Side-chain replacements in a minibinder against an SsgA family regulator

A binder on a β-sheet surface has to cover greasy side chains while satisfying the polar groups scattered among them. This site, on the SsgA family sporulation and cell division regulator of Streptomyces bauhiniae, posed that problem, with leucine, methionine and tryptophan lying among aspartate, asparagine and accessible backbone. The starting binder was a helical protein of 69 residues.

Target sequence: MHADRRTDEEEMPWPEGDILLDLTISLIVSGSRPMPLPARFIFDPRFPLAVVLEMPQADGSANRWSFGRDLLQAGLLRPSGEGDVRIWPPCRCSGRPHARILLRDAFASALLDVPVQPLWQWLQHTWRVVPRQEEARWSDRHITIEKLLSDS

Starting binder sequence: MDVQKTFEEVVAADDPEERKRAAKEAVREIRERARSGRLRLSSLSNFYFSLLIKIADDPDFLEQAQRSR

Backbone model:
């Protein structure tokens, strides 16, 4: 809210553009071989709490899922998530270095097998561009402002 | 109608021409039901519908993706 009143962008080094990862993932299909799909992970430095997964659709649009950057970080290390997006790290017992992402909505679910190494490398790049402390700065600033206003 | 289950059944066919024919039939049925208001599509069920369209239009779609590994 108050950020839209600050127009001096030249005082801060603004990262330009989205940070993108394009890769082939696999859709796990019950009773069939996994289906390879193109996918894109997107990080917009202006909205650093979230990442977006896109999967192209036949009409030229994209199926888009927004979820926490911290959820992805945690899910690549241990099973994480309780809602519409759940993430598991690669199984140590298999020769496949793939994480799993479960997407769910009202009528369907999709279980995705994602190469972990390029995803991890891309995610670590997002932390170098917008470190975790800058996320906390945005969150803490909003909380502090609210407390100051409520004390008046 | 369960659009995800329909997709899974189409992909299970081993013969690419059989998959194409089944995908075309599924796409026609989904369109008819959606137009008549007898089927609602969520984000993911629409994604599976989109995959059925791709299979119906290009029978080599799955094979091309699998060869690129």
């Amino acid at each position: 809210m108050h950020a839209d009143r600050r127009t001096d962008e030249e005082e801060m080094p603004w990262p330009e553009g989205d940070i993108l990862l394009d890769l082939t993932i696999s859709l796990i299909v019950s009773g069939s071989r996994p289906m390879p799909l193109p996918a894109r992970f997107i990080f917009d430095p202006r909205f650093p709490l979230a990442v977006v997964l896109e999967m192209p659709q036949a009409d030229g649009s994209a199926n888009r899922w927004s979820f926490g950057r911290d959820l992805l970080q945690a899910g690549l290390l241990r099973p994480s998530g309780e809602g519409d997006v759940r993430i598991w790290p690669p199984c140590r017992c298999s020769g496949r270095p793939h994480a799993r992402i479960l997407l769910r909505d009202a009528f369907a679910s999709a279980l995705l097998d994602v190469p972990v190494q390029p995803l991890w490398q891309w995610l670590q790049h997002t932390w170098r561009v917008v470190p975790r402390q800058e996320e906390a700065r945005w969150s803490d600033r909003h909380i502090t402002i609210e407390k100051l206003l409520s004390d008046s | 109608m369960d659009v995800q289950k329909t997709f899974e059944e189409v992909v299970a066919a081993d013969d690419p021409e059989e998959r194409k024919r089944a995908a075309k039939e599924a796409v026609r049925e989904i369109r008819e039901r959606a137009r008549s208001g007898r089927l609602r599509l969520s984000s993911l069920s629409n994604f599976y519908f989109s995959l059925l369209i791709k299979i119906a239009d290009d029978p080599d779609f799955l094979e091309q993706a699998q060869r690129s590994r």

Every structure and every effect on binding described here was computed by a prediction model, and none was measured. Each design made one replacement in the reference, meaning the best binder up to that point.

1. The first design put leucine in place of Lys54, a residue of the binder's third helix that rested against the target's Ala58. The mutant's predicted binding was greatly diminished. Leucine still touched Ala58, so the contacts did not explain the loss. Lysine's charge or flexible reach may have mattered beside this target loop.

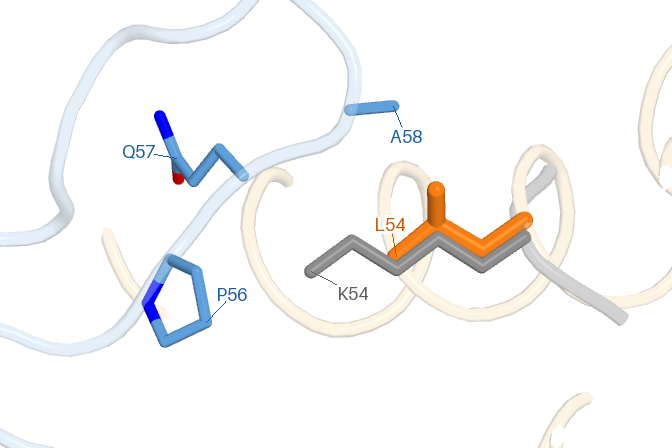
Leucine in place of Lys54 near the target's Pro56, Gln57 and Ala58, with the old side chain gray, the new one orange and target residues blue. These views use one predicted model apiece and draw its polar contacts as dashes; a bond that most other predictions lack is treated as absent in the text.

2. Next came leucine in place of Ser42, a binder loop residue that hydrogen-bonded to the target's Asp105 and lay against its Phe107. Bearing this replacement, the binder was predicted to bind far less strongly. Leucine kept the Phe107 contact but had no hydroxyl for Asp105. The backbone of the binder's Ser43 also lost its bond to Asp105, although its Phe47 gained a backbone bond to the target's Gln57. A bulky, greasy group probably disrupted the polar network around the carboxylate.

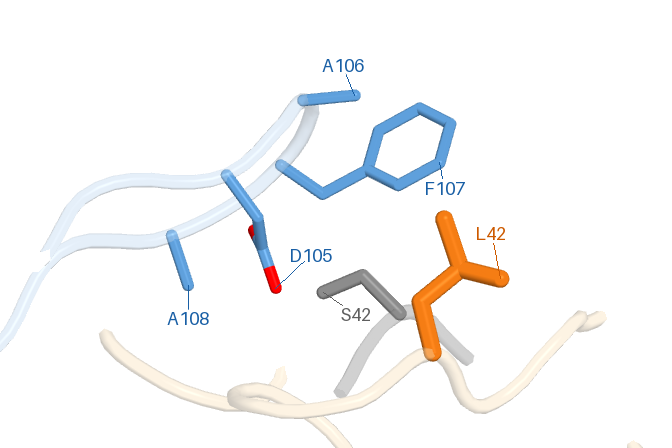
Leucine in place of Ser42, with target residues Asp105 through Ala108.

3. In the same binder loop, methionine went in place of Arg40, which only grazed the target's Phe107. After the replacement, the computed affinity was lower. Methionine grazed Phe107 too, leaving no obvious structural cause. Removing a positive charge may have weakened longer-range attraction to this acidic target.

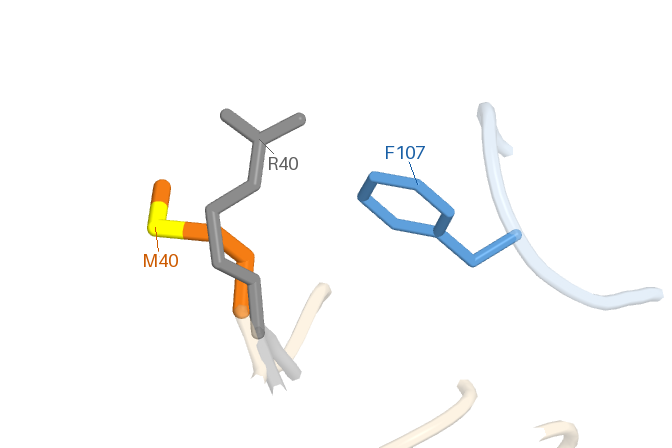
Methionine in place of Arg40, with the target's Phe107.

4. This design had serine in place of Glu8, which leaned from the binder's first helix onto the target's Val29. Per the model, the replacement probably made little difference to affinity, and it was not kept. Serine only brushed the target's Val29 and Ser32, suggesting that neither glutamate's charge nor its length contributed much.

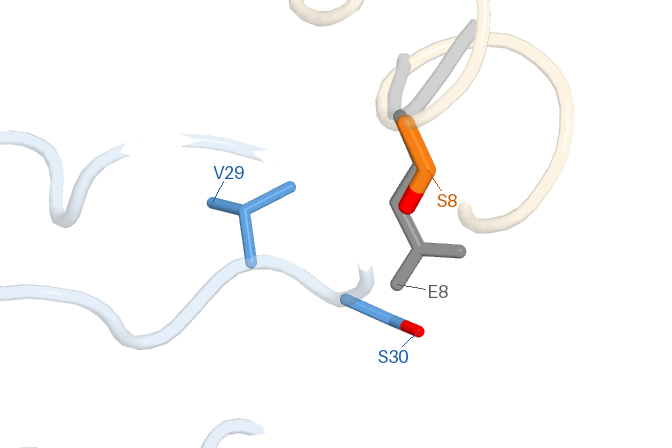
Serine in place of Glu8, with the target's Val29 and Ser30.

5. Then there was leucine in place of Phe47, whose ring reached from the binder's third helix to the target's Leu37, Met55, Gln57 and Asn63. It badly hurt predicted binding. Leucine retained only Met55. Elsewhere, the binder's Ser50 took up contact with the target's Ala58 as Lys54 lost it, and binder Gln66 left the target's Pro36. A broad, flat ring could apparently span a surface that the smaller, branched side chain could not.

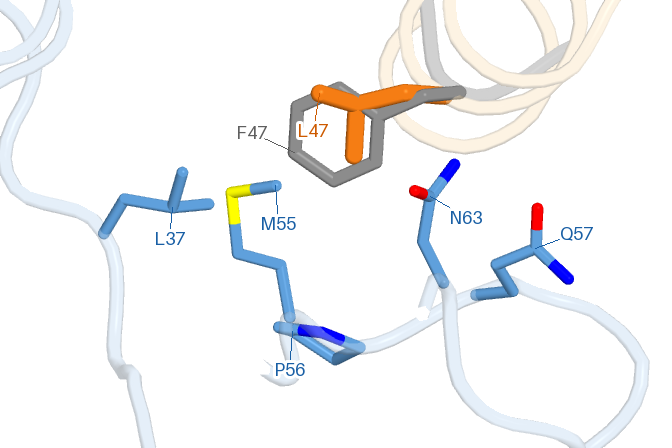
Leucine in place of Phe47, with the target's Leu37, Met55, Pro56, Gln57 and Asn63.

6. The same ring, with the same partners, was exchanged again, with isoleucine in place of Phe47. The binder ended up binding worse in the prediction, though less drastically than with leucine. Isoleucine reached the target's Met55 and Asn63 but missed Leu37 and Gln57. Binder Ser43 gained a hydrogen bond to the target's Trp65, Tyr48 took over from Phe7 against the target's Leu27, and Ile53 and Lys54 left the target's Ala58. Hydrophobicity alone seemed a poor substitute for the ring's shape.

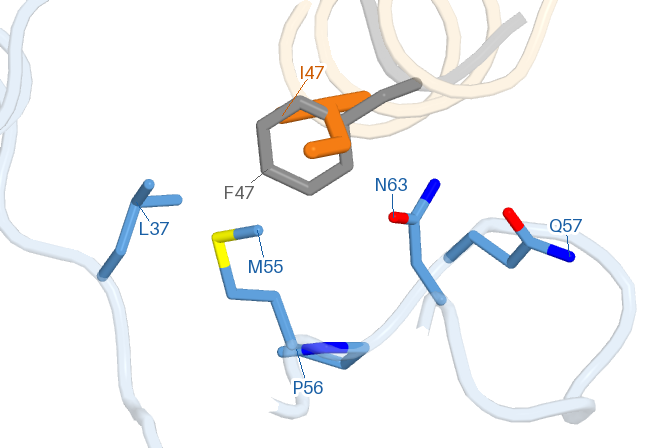
Isoleucine in place of Phe47, with the target's Leu37, Met55, Pro56, Gln57 and Asn63.

7. Back in the binder's loop, isoleucine went in place of Ser42, the partner of the target's Asp105 and Phe107. Modelled binding of this mutant was sharply diminished. The Phe107 contact survived, but the hydrogen bond to Asp105 did not. Binder Ser43 traded its backbone bond to Asp105 for a side-chain one and lost its side-chain bond to the target's Asn63. Farther off, binder Phe47 gained a backbone bond to the target's Gln57, and Glu8 left the target's Val29. As with leucine, nonpolar bulk probably unsettled the network.

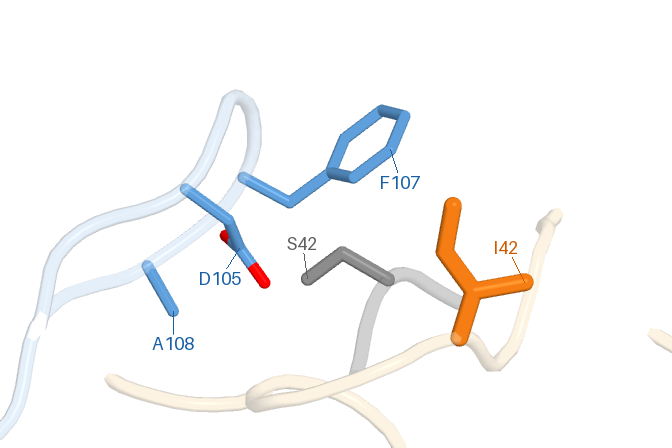
Isoleucine in place of Ser42, with the target's Asp105, Phe107 and Ala108.

8. Another design placed valine in place of Leu51, which sat in the binder's third helix against the target's Met35. With this replacement, the binder was expected to bind less strongly. Valine still touched Met35, but being shorter it probably filled the space less well, and its branching near the backbone is less suited to a helix.

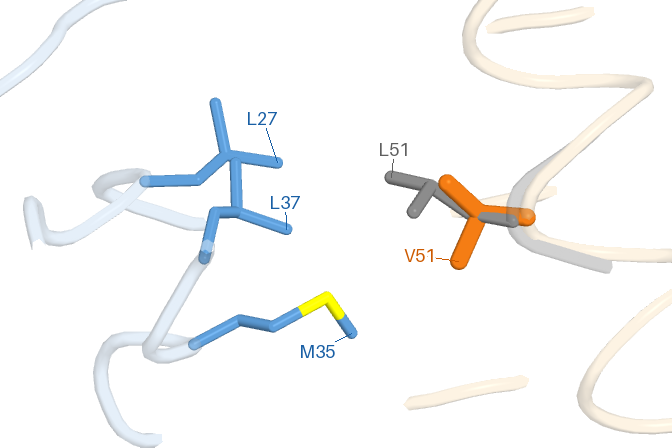
Valine in place of Leu51, with the target's Leu27, Met35 and Leu37.

9. Glycine was tried in place of Tyr48, a third-helix binder residue that covered the target's Ala108 and hydrogen-bonded to the backbone of its Ser109. Afterward, the predicted affinity was much lower. The model could not place the binder with confidence, so no new contacts could be trusted. Glycine removed both ring and hydroxyl and may also have loosened the helix, and this design could not separate those effects.

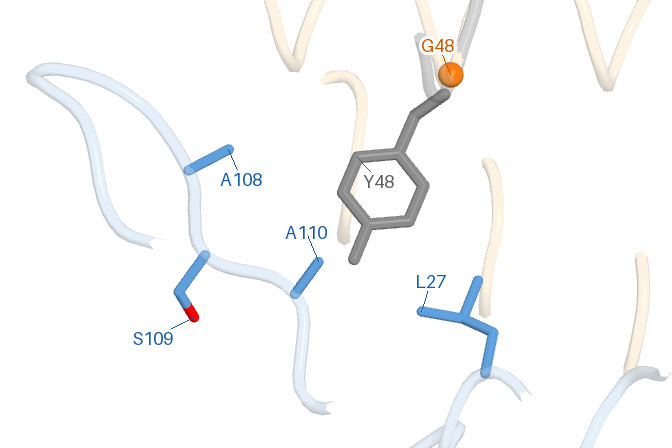
Glycine in place of Tyr48, laid onto the earlier design's pose, with the target's Leu27, Ala108, Ser109 and Ala110.

10. In the binder's first helix, asparagine went in place of Gln4, which also touched the target's Ala108 and bonded to the backbone of its Ser109. According to the model, this probably lowered affinity a great deal. Asparagine preserved the hydrogen bond but lost Ala108. Glutamine's extra methylene may have let the amide reach its partner comfortably while the chain lay against the target.

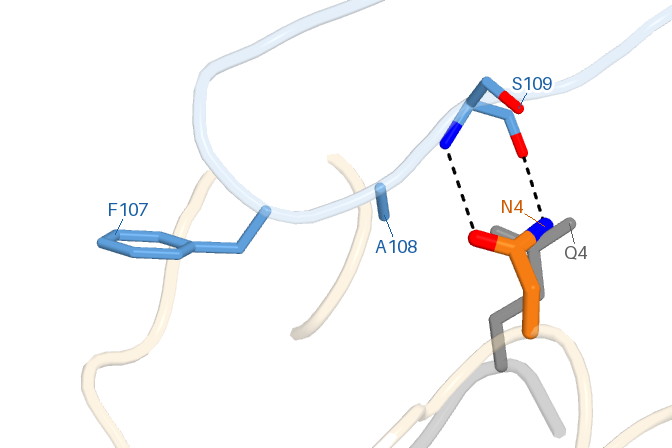
Asparagine in place of Gln4, with the target's Phe107, Ala108 and Ser109.

11. Now consider isoleucine in place of Leu44. This third-helix binder residue nestled among the target's Trp65, Leu103, Arg104, Asp105, Ala108 and Ser109, with its backbone bonded to Asp105. The replacement hurt computed binding severely. Isoleucine kept all those partners, and the only loss was between binder Tyr48 and the target's Ala108. Since the side chains are isomers, the pocket probably discriminated by shape, something a tally of neighbors easily misses.

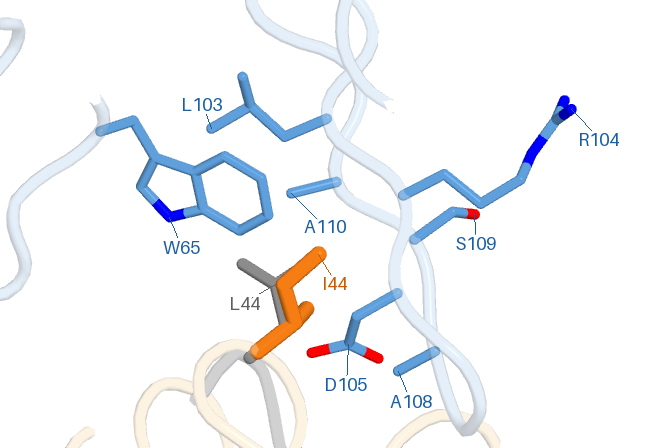
Isoleucine in place of Leu44, with the target's Trp65, Leu103, Arg104, Asp105, Ala108, Ser109 and Ala110.

12. The binder's fourth helix received tyrosine in place of Gln66, which touched the target's Pro36. The binder came out binding better in the model, and this design became the reference. Tyrosine kept Pro36 and also reached the target's Arg33. Aromatic rings sit well against both proline and arginine, so the added coverage was the likely benefit.

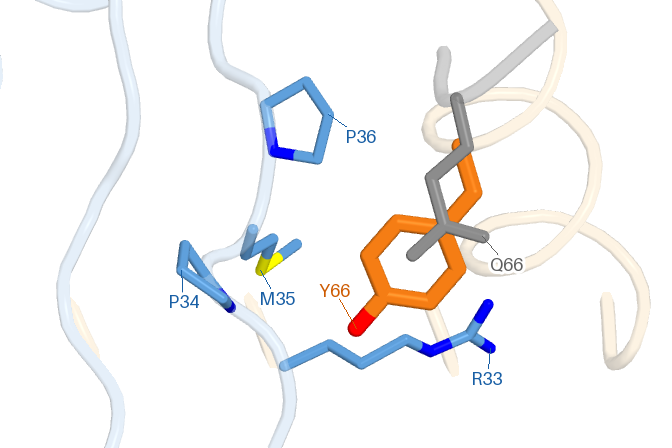
Tyrosine in place of Gln66, with target residues Arg33 through Pro36.

13. With Tyr66 retained, aspartate went in place of Leu51, the binder's third-helix contact with the target's Met35. The mutant's expected binding was greatly diminished. No reliable arrangement of the complex emerged. Burying a carboxylate against methionine would cost it its water without supplying a polar partner. Together with the valine result, this suggested a need for both hydrophobicity and adequate length.

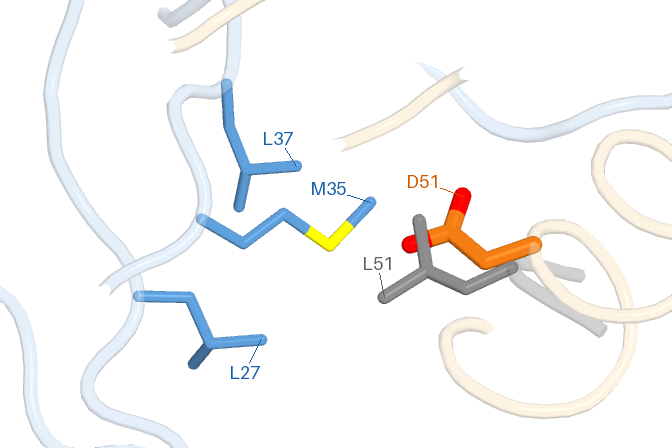
Aspartate in place of Leu51, laid onto the earlier design's pose, with the target's Leu27, Met35 and Leu37.

14. The next design had aspartate in place of Glu63, a fourth-helix binder residue that formed a salt bridge with the target's Arg33 in the current reference. Bearing it, the binder was predicted to bind about as strongly, and the reference stood. The shorter acid made no lasting contact with the target, and binder Lys54 lost a hydrogen bond to the backbone of the target's Pro56. The salt bridge probably added little, as is common where water competes for the charges.

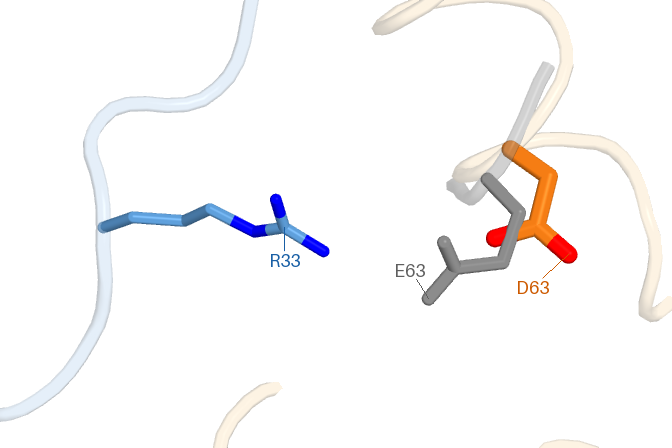
Aspartate in place of Glu63, with the target's Arg33.

15. Tyrosine then went in place of Lys54, which in this reference bonded to the backbone of the target's Pro56 and lay along its Gln57 and Ala58. After this replacement, the modelled affinity was far lower. Tyrosine kept Ala58 and bonded to the Gln57 backbone instead, while binder Asn46 gained a bond to Gln57 and Ser50 settled against Ala58. Leucine had also fared badly, so a slender, positively charged chain seemed preferred. The Pro56 bond was unlikely to be the whole reason, since design 14 lost it harmlessly.

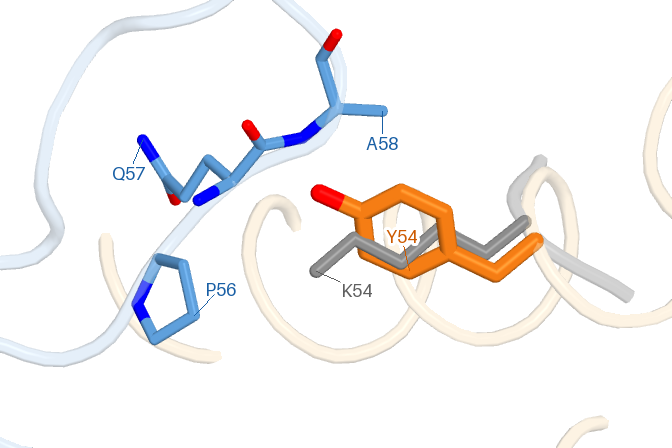
Tyrosine in place of Lys54, with the target's Pro56, Gln57 and Ala58.

16. Here glycine stood in place of Ser42, the binder's loop contact with the target's Asp105 and Phe107. Per the model, it probably lowered affinity, though less than leucine or isoleucine had. Glycine only skimmed those target residues and lacked the side-chain hydrogen bond. The series suggested that losing the hydroxyl was costly and that adding greasy bulk compounded the cost.

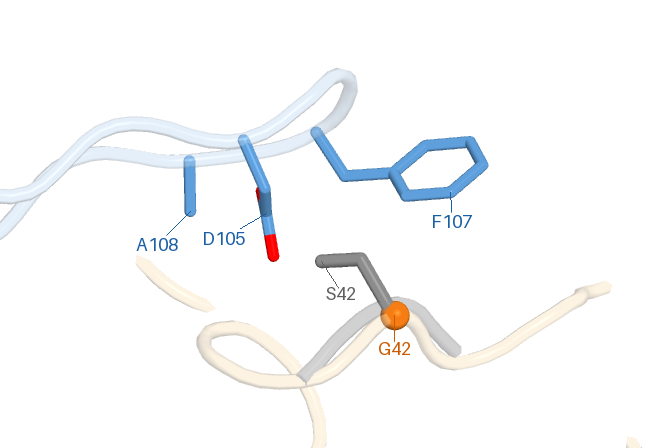
Glycine in place of Ser42, with the target's Asp105, Phe107 and Ala108.

17. Take next tyrosine in place of Phe61, a fourth-helix binder residue lying against the target's Met35. It left predicted binding essentially unchanged and was not adopted. The ring still met Met35, and the added hydroxyl apparently found neither a partner nor an obstacle.

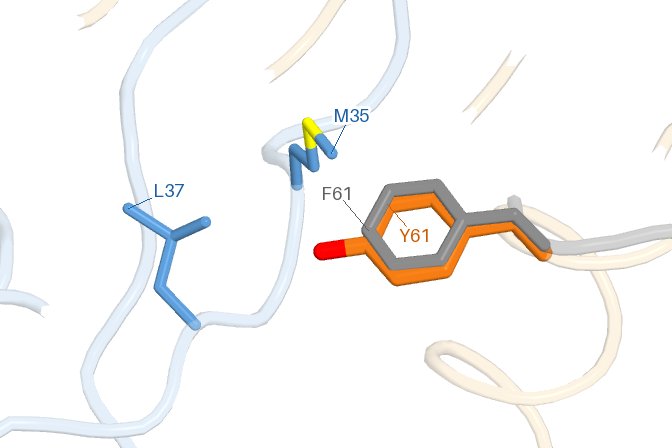
Tyrosine in place of Phe61, with the target's Met35 and Leu37.

18. Isoleucine went in place of Ala13, in the loop after the binder's first helix, where alanine had no consistent contact with the target. The binder ended up with better computed binding, and this design became the reference. Isoleucine made no consistent contact either, but nearby binder Val11 now touched the target's Val29. The effect was presumably indirect, perhaps a shift in how the helix sat.

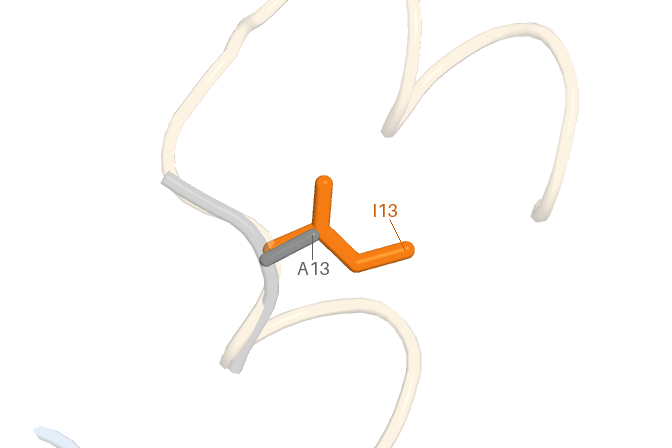
Isoleucine in place of Ala13, with no target residue close enough to be drawn.

The best design overall combined Tyr66 and Ile13. It was predicted to bind better than the starting binder, with a confidently modelled interface.

Final binder sequence: MDVQKTFEEVVAIDDPEERKRAAKEAVREIRERARSGRLRLSSLSNFYFSLLIKIADDPDFLEQAYRSR

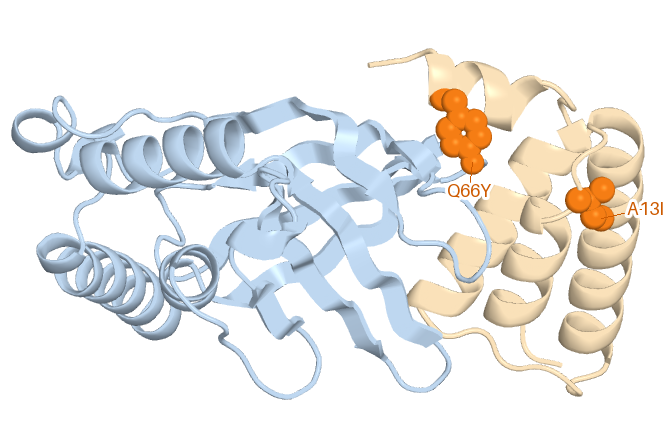
The whole final complex, with the target pale blue, the binder pale orange and the side chains that differ from the start as orange spheres.

The predictions favored a closely fitted core on the binder's third helix: leucine at 44 in the pocket by the target's Trp65 and Leu103, phenylalanine at 47 across its Leu37 and Met55, tyrosine at 48 over its Ala108, and leucine at 51 against its Met35. Around that core they favored particular polar residues, namely Ser42 for the target's Asp105, Gln4 for its Ser109 backbone, Lys54 beside its Ala58 and, for less clear reasons, Arg40. Gains came at the margins, from an aromatic ring at binder position 66 and, apparently indirectly, isoleucine at 13, while positions 8, 61 and 63 tolerated the replacements tried. The predictions argued against shrinking or rebranching the core side chains, shortening Gln4, putting an acid at 51, or trading the serine at 42 or the positive charges at 40 and 54 for greasier groups.